# Minibinder edits against nucleoid-associated protein ENJ02_08115

The target is nucleoid-associated protein ENJ02_08115 from Chloroflexota.

Target sequence: MAKKRGFRRAGGGLPGGQGGMMQQLQRLQAQLAEAQQKLEEETVEATAGGGAVKVVMTGGQKCVSVEIDPALLEDADVEMLQDLVLAAVNQALDATRALAEERLGPLAGGLPF

Starting binder: DLLSPEERRRRMDRVIDIYARERGRSREEVAARFDYFAGLFEQASGDPNPDRPADQWLRLLESNVAYRRRKRAQ

Backbone model:
């Protein structure tokens, strides 16, 4: 009787093959789920204005904090502050994307593509 | 945060186009290969909601394409 293995079930066929690929995919699935969960817990930071504005985000792209150097508020107008915050936020978003690519991208390296 | 089926298809089409161009293969061949492995990935997950492994497969492919492009640009 064929077992739960795919094409080998027809006659107690040889081990490996598609069964080995399925095992690799199951391991990949678990690694991917774990990596995605950890990304939601990890943080990245970005700064603008020489550190006058700092933004911290999770790998899931939730903003955790914004810190502004009080000295900036004495010397800058609103438009300069807005530009620095915008820059820091966009840089943080880019950092989250790079982190995800670094954590997830290599996981597919063993697949036959 | 599962994708709608329409959004998943749209993003998968984009990944297929990129992959086909980078590997010098027809779009049709890449799409068929991705669909074959998507089925295996779903089977390996055992998740009762097939949208979850489908989203994970798409994210893996997108991250792999972006990762390879970043390394190639360096």
């Amino acid at each position: 009787m064929a077992k739960k293995r795919g094409f080998r079930r027809a006659g107690g066929g040889l081990p490996g093959g598609q069964g080995g690929m399925m095992q690799q995919l199951q391991r990949l699935q678990a690694q991917l789920a774990e990596a995605q969960q950890k990304l939601e817990e990890e943080t990245v930071e970005a700064t603008a204005g020489g550190g006058a504005v700092k933004v911290v985000m999770t790998g899931g792209q939730k903003c955790v904090s914004v810190e502004i150097d009080p000295a900036l508020l004495e010397d800058a107008d609103v438009e300069m502050l807005q530009d620095l915050v915008l820059a820091a936020v966009n840089q943080a978003l880019d950092a989250t994307r790079a982190l995800a690519e670094e954590r997830l991208g290599p996981l597919a390296g063993g697949l036959p593509f | 945060d599962l994708l709608s089926p329409e959004e998943r298809r749209r993003r998968m089409d984009r990944v297929i186009d990129i992959y086909a161009r980078e590997r010098g293969r027809s779009r049709e061949e890449v799409a068929a290969r991705f669909d074959y492995f998507a089925g295996l990935f779903e089977q390996a997950s055992g998740d009762p909601n097939p949208d979850r492994p489908a989203d994970q497969w798409l994210r893996l492919l997108e991250s792999n394409v972006a990762y390879r492009r970043r390394k190639r640009a360096q």

All structures and binding effects here are inferred by computation, not observed in experiments.

## The target's helices and tail

Q: If we make N64Y in the starting binder, our first reference, do we lose affinity?

A: Yes, predicted affinity falls. Asn64, on binder helix 3, hydrogen-bonds to the backbone of target Gly105 and lies against Ala108. The mutant has no reliable pose, perhaps because a ring cannot fit so close to that backbone.

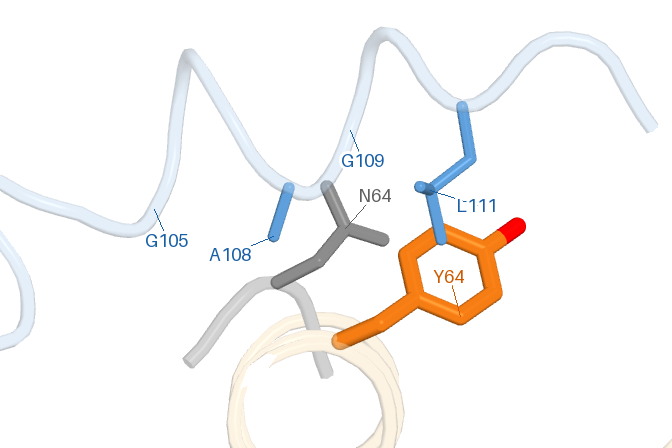
N64Y near target Gly105 and Ala108, with the old side chain gray, the new one orange and target residues blue. Here and below, any dashes link polar atoms that lie close in one sampled model; some don't hold up in repeat predictions, and the text doesn't count them.

Q: Could F41R weaken the interaction with the target?

A: Yes, it likely weakens it. Phe41, on binder helix 2, rests against target Leu28, Gln29 and Leu32. Arginine brings charge to this largely greasy patch, which may explain why no convincing pose emerges.

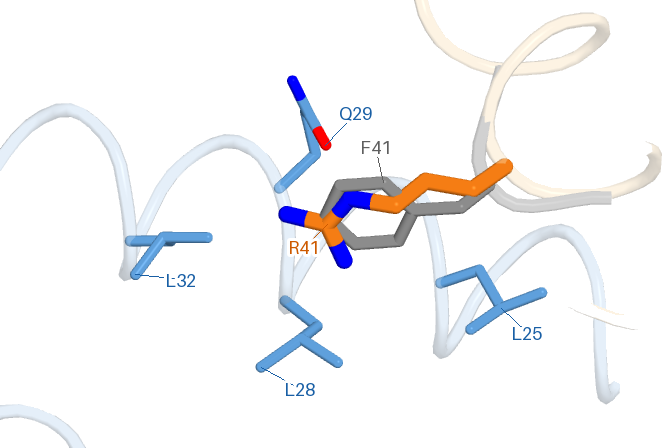
F41R overlaid on the earlier pose, near target Leu28, Gln29 and Leu32.

Q: Would you tell me whether R33F is a gain or a loss for binding?

A: A predicted loss. Arg33, on binder helix 2, lies against the target's last residue, Phe113. Pairing two aromatic rings sounds attractive, but the mutant's placement is uncertain, and the contacts do not say why.

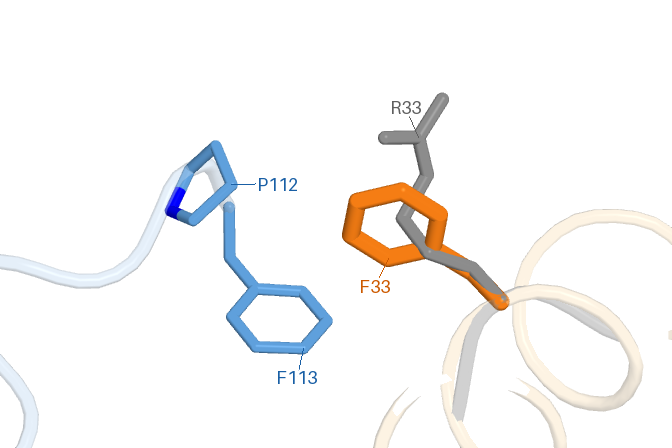
R33F overlaid on the earlier pose, beside target Pro112 and Phe113.

## The hydrophobic middle and the acidic edge

Q: If we make R59L, do we lose affinity?

A: No, we are predicted to gain it. On binder helix 3, Arg59 only grazes target Gln36, whereas leucine meets target Leu104, plausibly extending the hydrophobic interface. Binder Phe41 gains a backbone hydrogen bond to target Gln29, while Ser45 and Gln56 lose their contacts with it, and binder Asn64 stops packing against target Gly105. This mutant becomes the reference.

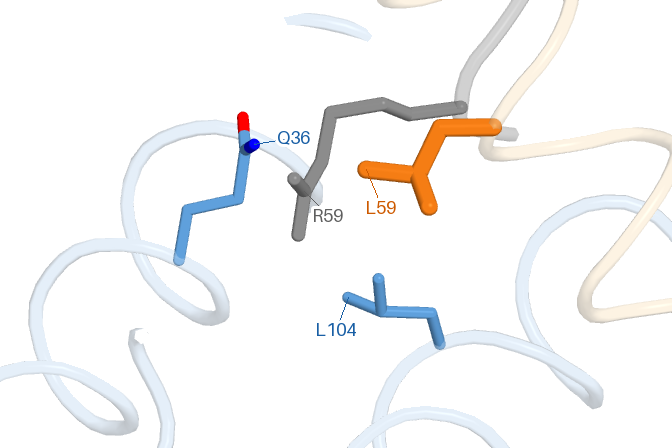
R59L with target Gln36 and Leu104.

Q: Could F41Y weaken the interaction?

A: Yes, it likely weakens it greatly. Binder Phe41 sits against target Leu28 and Gln29, and adding just a hydroxyl leaves no dependable pose. The contacts offer no clear cause.

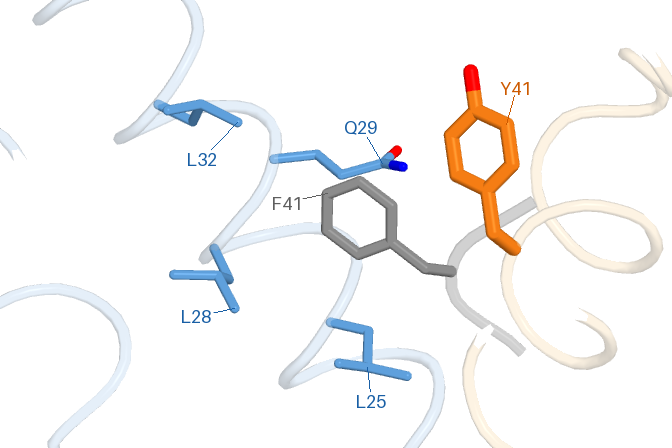
F41Y overlaid on the earlier pose, near target Leu28 and Gln29.

Q: In your view, is Y67H a gain or a loss for binding?

A: A large predicted loss. Tyr67, on binder helix 3, covers target Gly105 and Pro106. Histidine's smaller, more polar ring may cover them poorly, and the complex becomes uncertain.

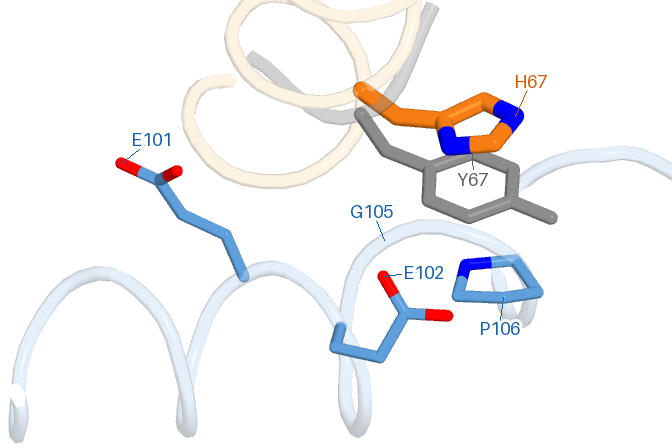
Y67H overlaid on the earlier pose, near target Gly105 and Pro106.

Q: If we make R70G, do we lose affinity?

A: Yes, predicted affinity falls sharply. Binder Arg70 forms salt bridges with target Glu101 and Glu102. Glycine removes the charge and may also loosen helix 3; no reliable pose remains.

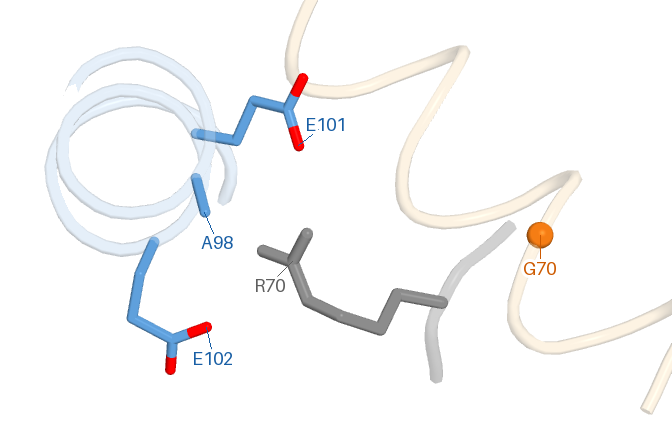
R70G overlaid on the earlier pose, near target Glu101 and Glu102.

## The binder's second helix

Q: Could A44R+Y67L weaken the interaction?

A: Yes, the pair likely weakens it. Binder Ala44 originally nestles against target Leu25 and Gln26. The mutant docks differently, with Arg44 hydrogen-bonding to the backbone of target Gly51, and Leu67 holding no lasting contact in place of tyrosine's. Neither edit can be blamed individually.

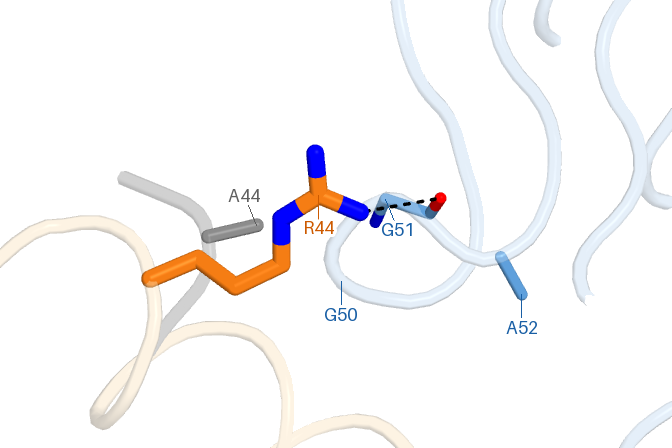
A44R near target Gly50, Gly51 and Ala52, with the old binder overlaid on the new pose.

Q: Would you call R33S a gain or a loss for binding?

A: Seemingly a gain, as modelled. Binder Arg33 hydrogen-bonds to the backbone of target Pro112 and leans on Phe113, while serine scarcely reaches Phe113. Fewer contacts do not explain a gain, though together with R33F this suggests that a small residue suits the site. R33S joins the reference.

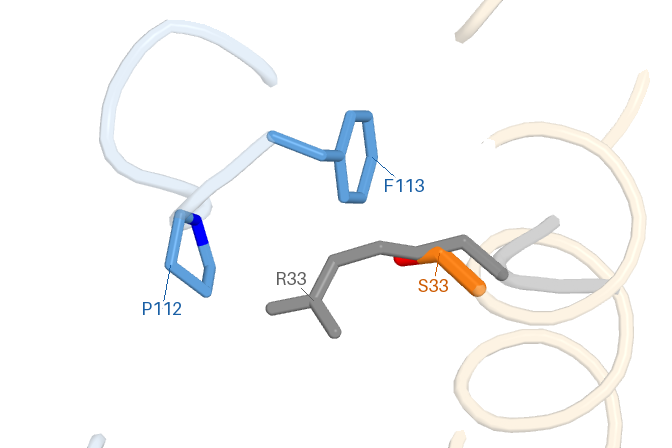
R33S beside target Pro112 and Phe113.

Q: If we make A44G, do we lose affinity?

A: Yes, predicted affinity drops steeply, and the pose is in doubt. Glycine lacks the methyl group that binder Ala44 sets against target Leu25 and Gln26, and it favors helices less. Either could matter.

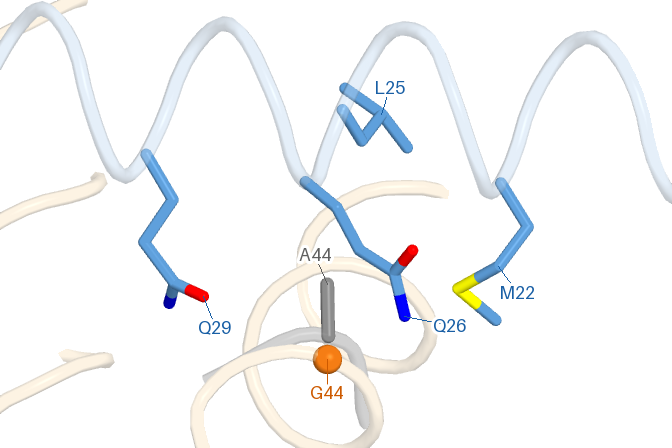
A44G near target Met22, Leu25 and Gln26.

Q: Could L40I weaken the interaction?

A: Yes, it likely weakens it severely. Binder Leu40 fits against target Met22 and Leu25. Isoleucine is just as greasy but branches nearer the backbone, so shape may explain the lack of a convincing pose.

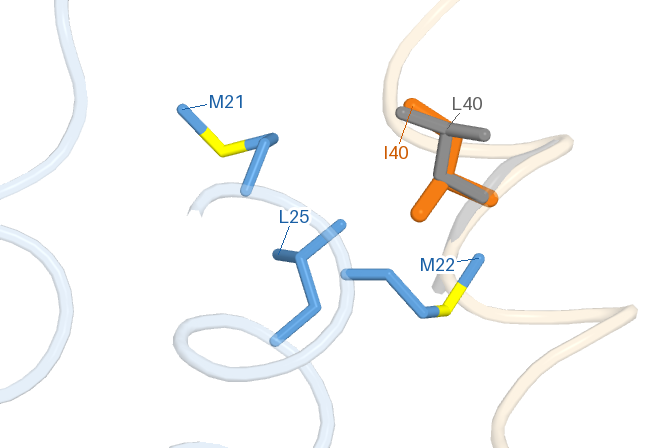
L40I overlaid on the earlier pose, near target Met22 and Leu25.

## The binder's third helix and its neighbors

Q: Is S63N a gain or a loss for binding, as you see it?

A: A predicted gain. Binder Asn63 keeps serine's contact with target Leu104, and binder Lys71 gains a salt bridge to target Glu102. That added charge pair may account for the benefit. S63N enters the reference.

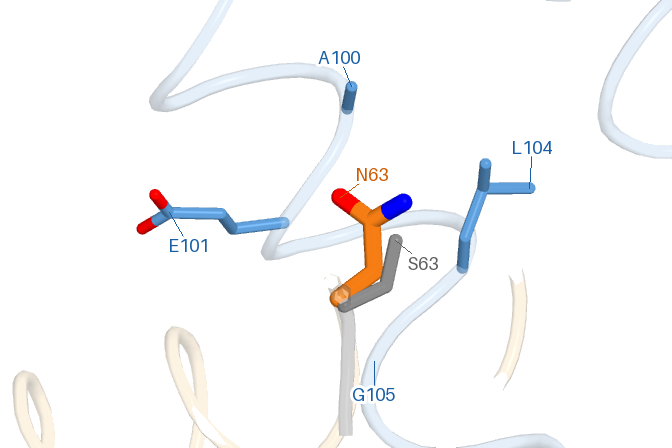
S63N near target Glu101 and Leu104.

Q: If we make F41Y+L61M, do we lose affinity?

A: No, predicted affinity rises. Binder Tyr41 still meets target Leu28 and Gln29, and its backbone hydrogen-bonds to Gln29, as Phe41's did in an earlier reference. Binder Met61 touches target Phe113, as leucine did, and binder Ala44 loses target Gln26. F41Y alone fared badly before, but the background has since changed, so neither edit can claim the credit. Both are carried forward.

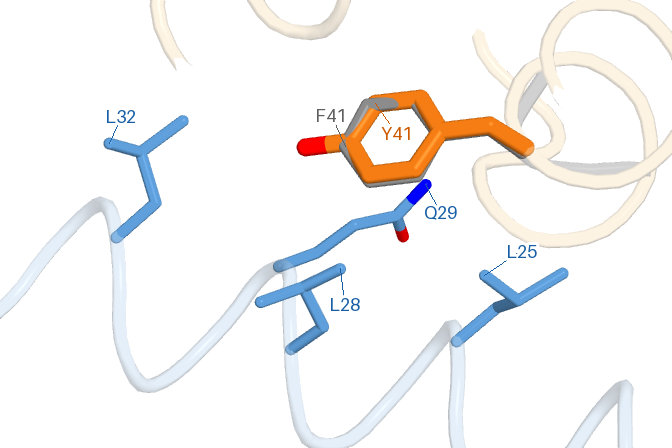
F41Y near target Leu28 and Gln29.

Q: Could N63R weaken the interaction?

A: Yes, it likely weakens it greatly. In the current reference, binder Asn63 hydrogen-bonds to the backbone of target Glu101 and touches Leu104. Arginine may be too long for this spot despite the nearby acid, and it yields no trustworthy pose.

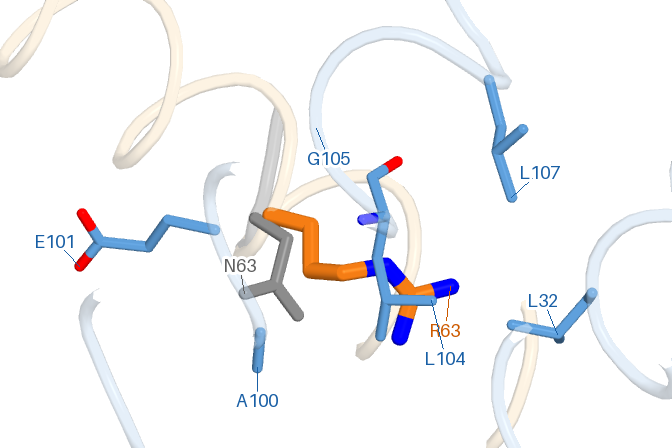
N63R overlaid on the earlier pose, near target Glu101 and Leu104.

Q: Would you judge Y67T a gain or a loss for binding?

A: A large predicted loss, with the docking uncertain. Binder Tyr67 now spans target Glu102, Gly105 and Pro106. Threonine, like histidine, probably offers too little surface to replace that broad ring.

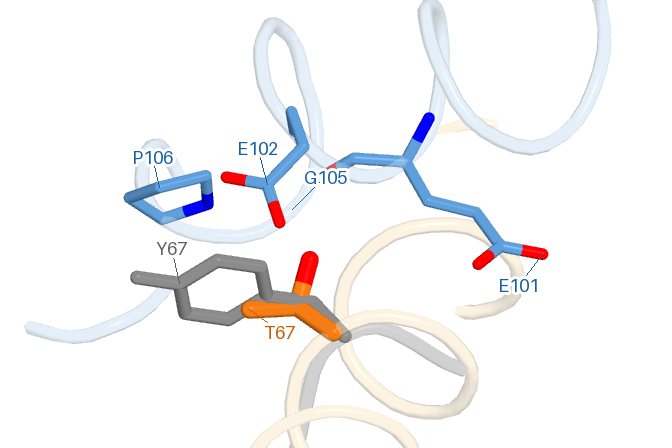
Y67T overlaid on the earlier pose, near target Glu102, Gly105 and Pro106.

Q: If we make R68K, do we lose affinity?

A: No, predicted affinity is about the same. Binder Arg68 only brushes target Gly109, and lysine keeps the charge without any persistent contact, so little seems at stake. The reference retains arginine.

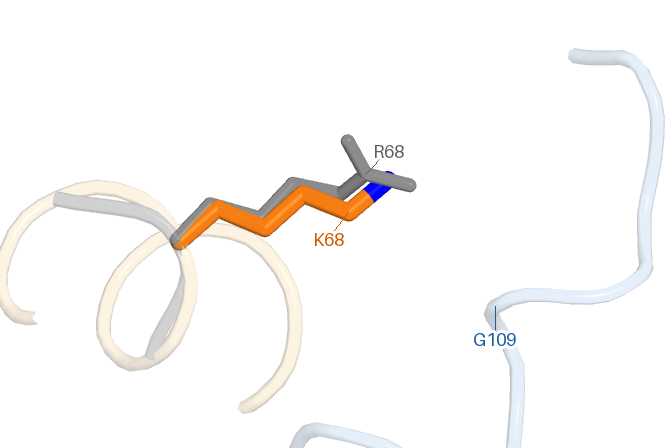
R68K near target Gly109.

Q: Could L60I weaken the interaction?

A: Yes, it likely weakens it severely. Binder Leu60 bridges the target's helices through Leu28, Leu32 and Leu107. Isoleucine holds no stable contact, the pose shifts, and binder Gln43 loses target Met22. As at position 40, branching near the backbone seems to spoil the fit.

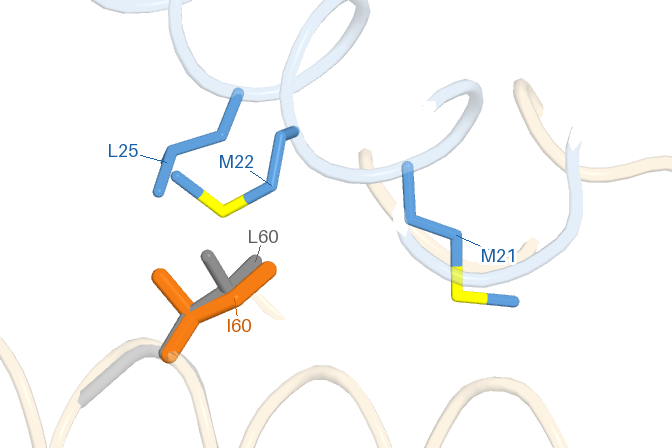
L60I near target Met21, Met22 and Leu25, with the old binder overlaid on the new pose.

## What this target wants

The best design carries R33S+F41Y+R59L+L61M+S63N. It is predicted to bind far better than the start, with a confidently modelled interface.

Final binder: DLLSPEERRRRMDRVIDIYARERGRSREEVAASFDYFAGLYEQASGDPNPDRPADQWLLLMENNVAYRRRKRAQ

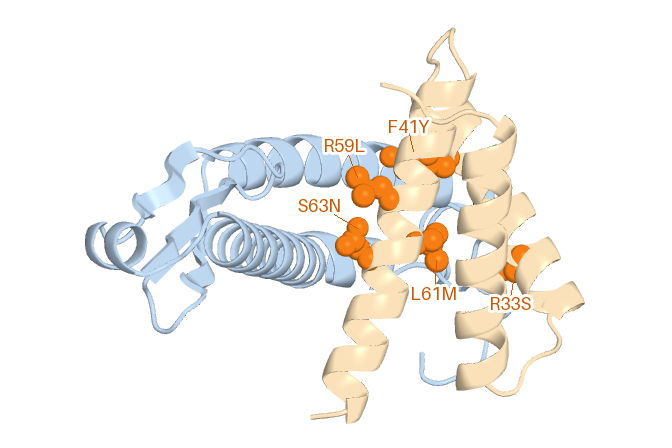
The final complex, with the target pale blue, the binder pale orange and the changed side chains as orange spheres.

The predictions favor a closely fitted hydrophobic center. Binder Leu40 and Ala44 meet target Met22 and Leu25, an aromatic ring at binder position 41 covers target Leu28, and binder Leu59 and Leu60 reach target Leu104 and Leu107, respectively. Binder Tyr19, Phe34, Phe37 and Met61 surround target Phe113, although only position 61 among these was varied.

Along the target's later helix, they favor compact amides at binder positions 63 and 64 for backbone hydrogen bonds, tyrosine at 67 over target Gly105 and Pro106, and positive charges at binder 70 and 71 facing target Glu101 and Glu102. Binder position 33 does well with serine, and 68 accepts arginine or lysine.

They disfavor isoleucine at binder positions 40 and 60, glycine at 44 and 70, arginine at 41 and 63, bulky rings at 33 and 64, and smaller residues at 67. Tyrosine at 41 is favored only in the later background, alongside Met61.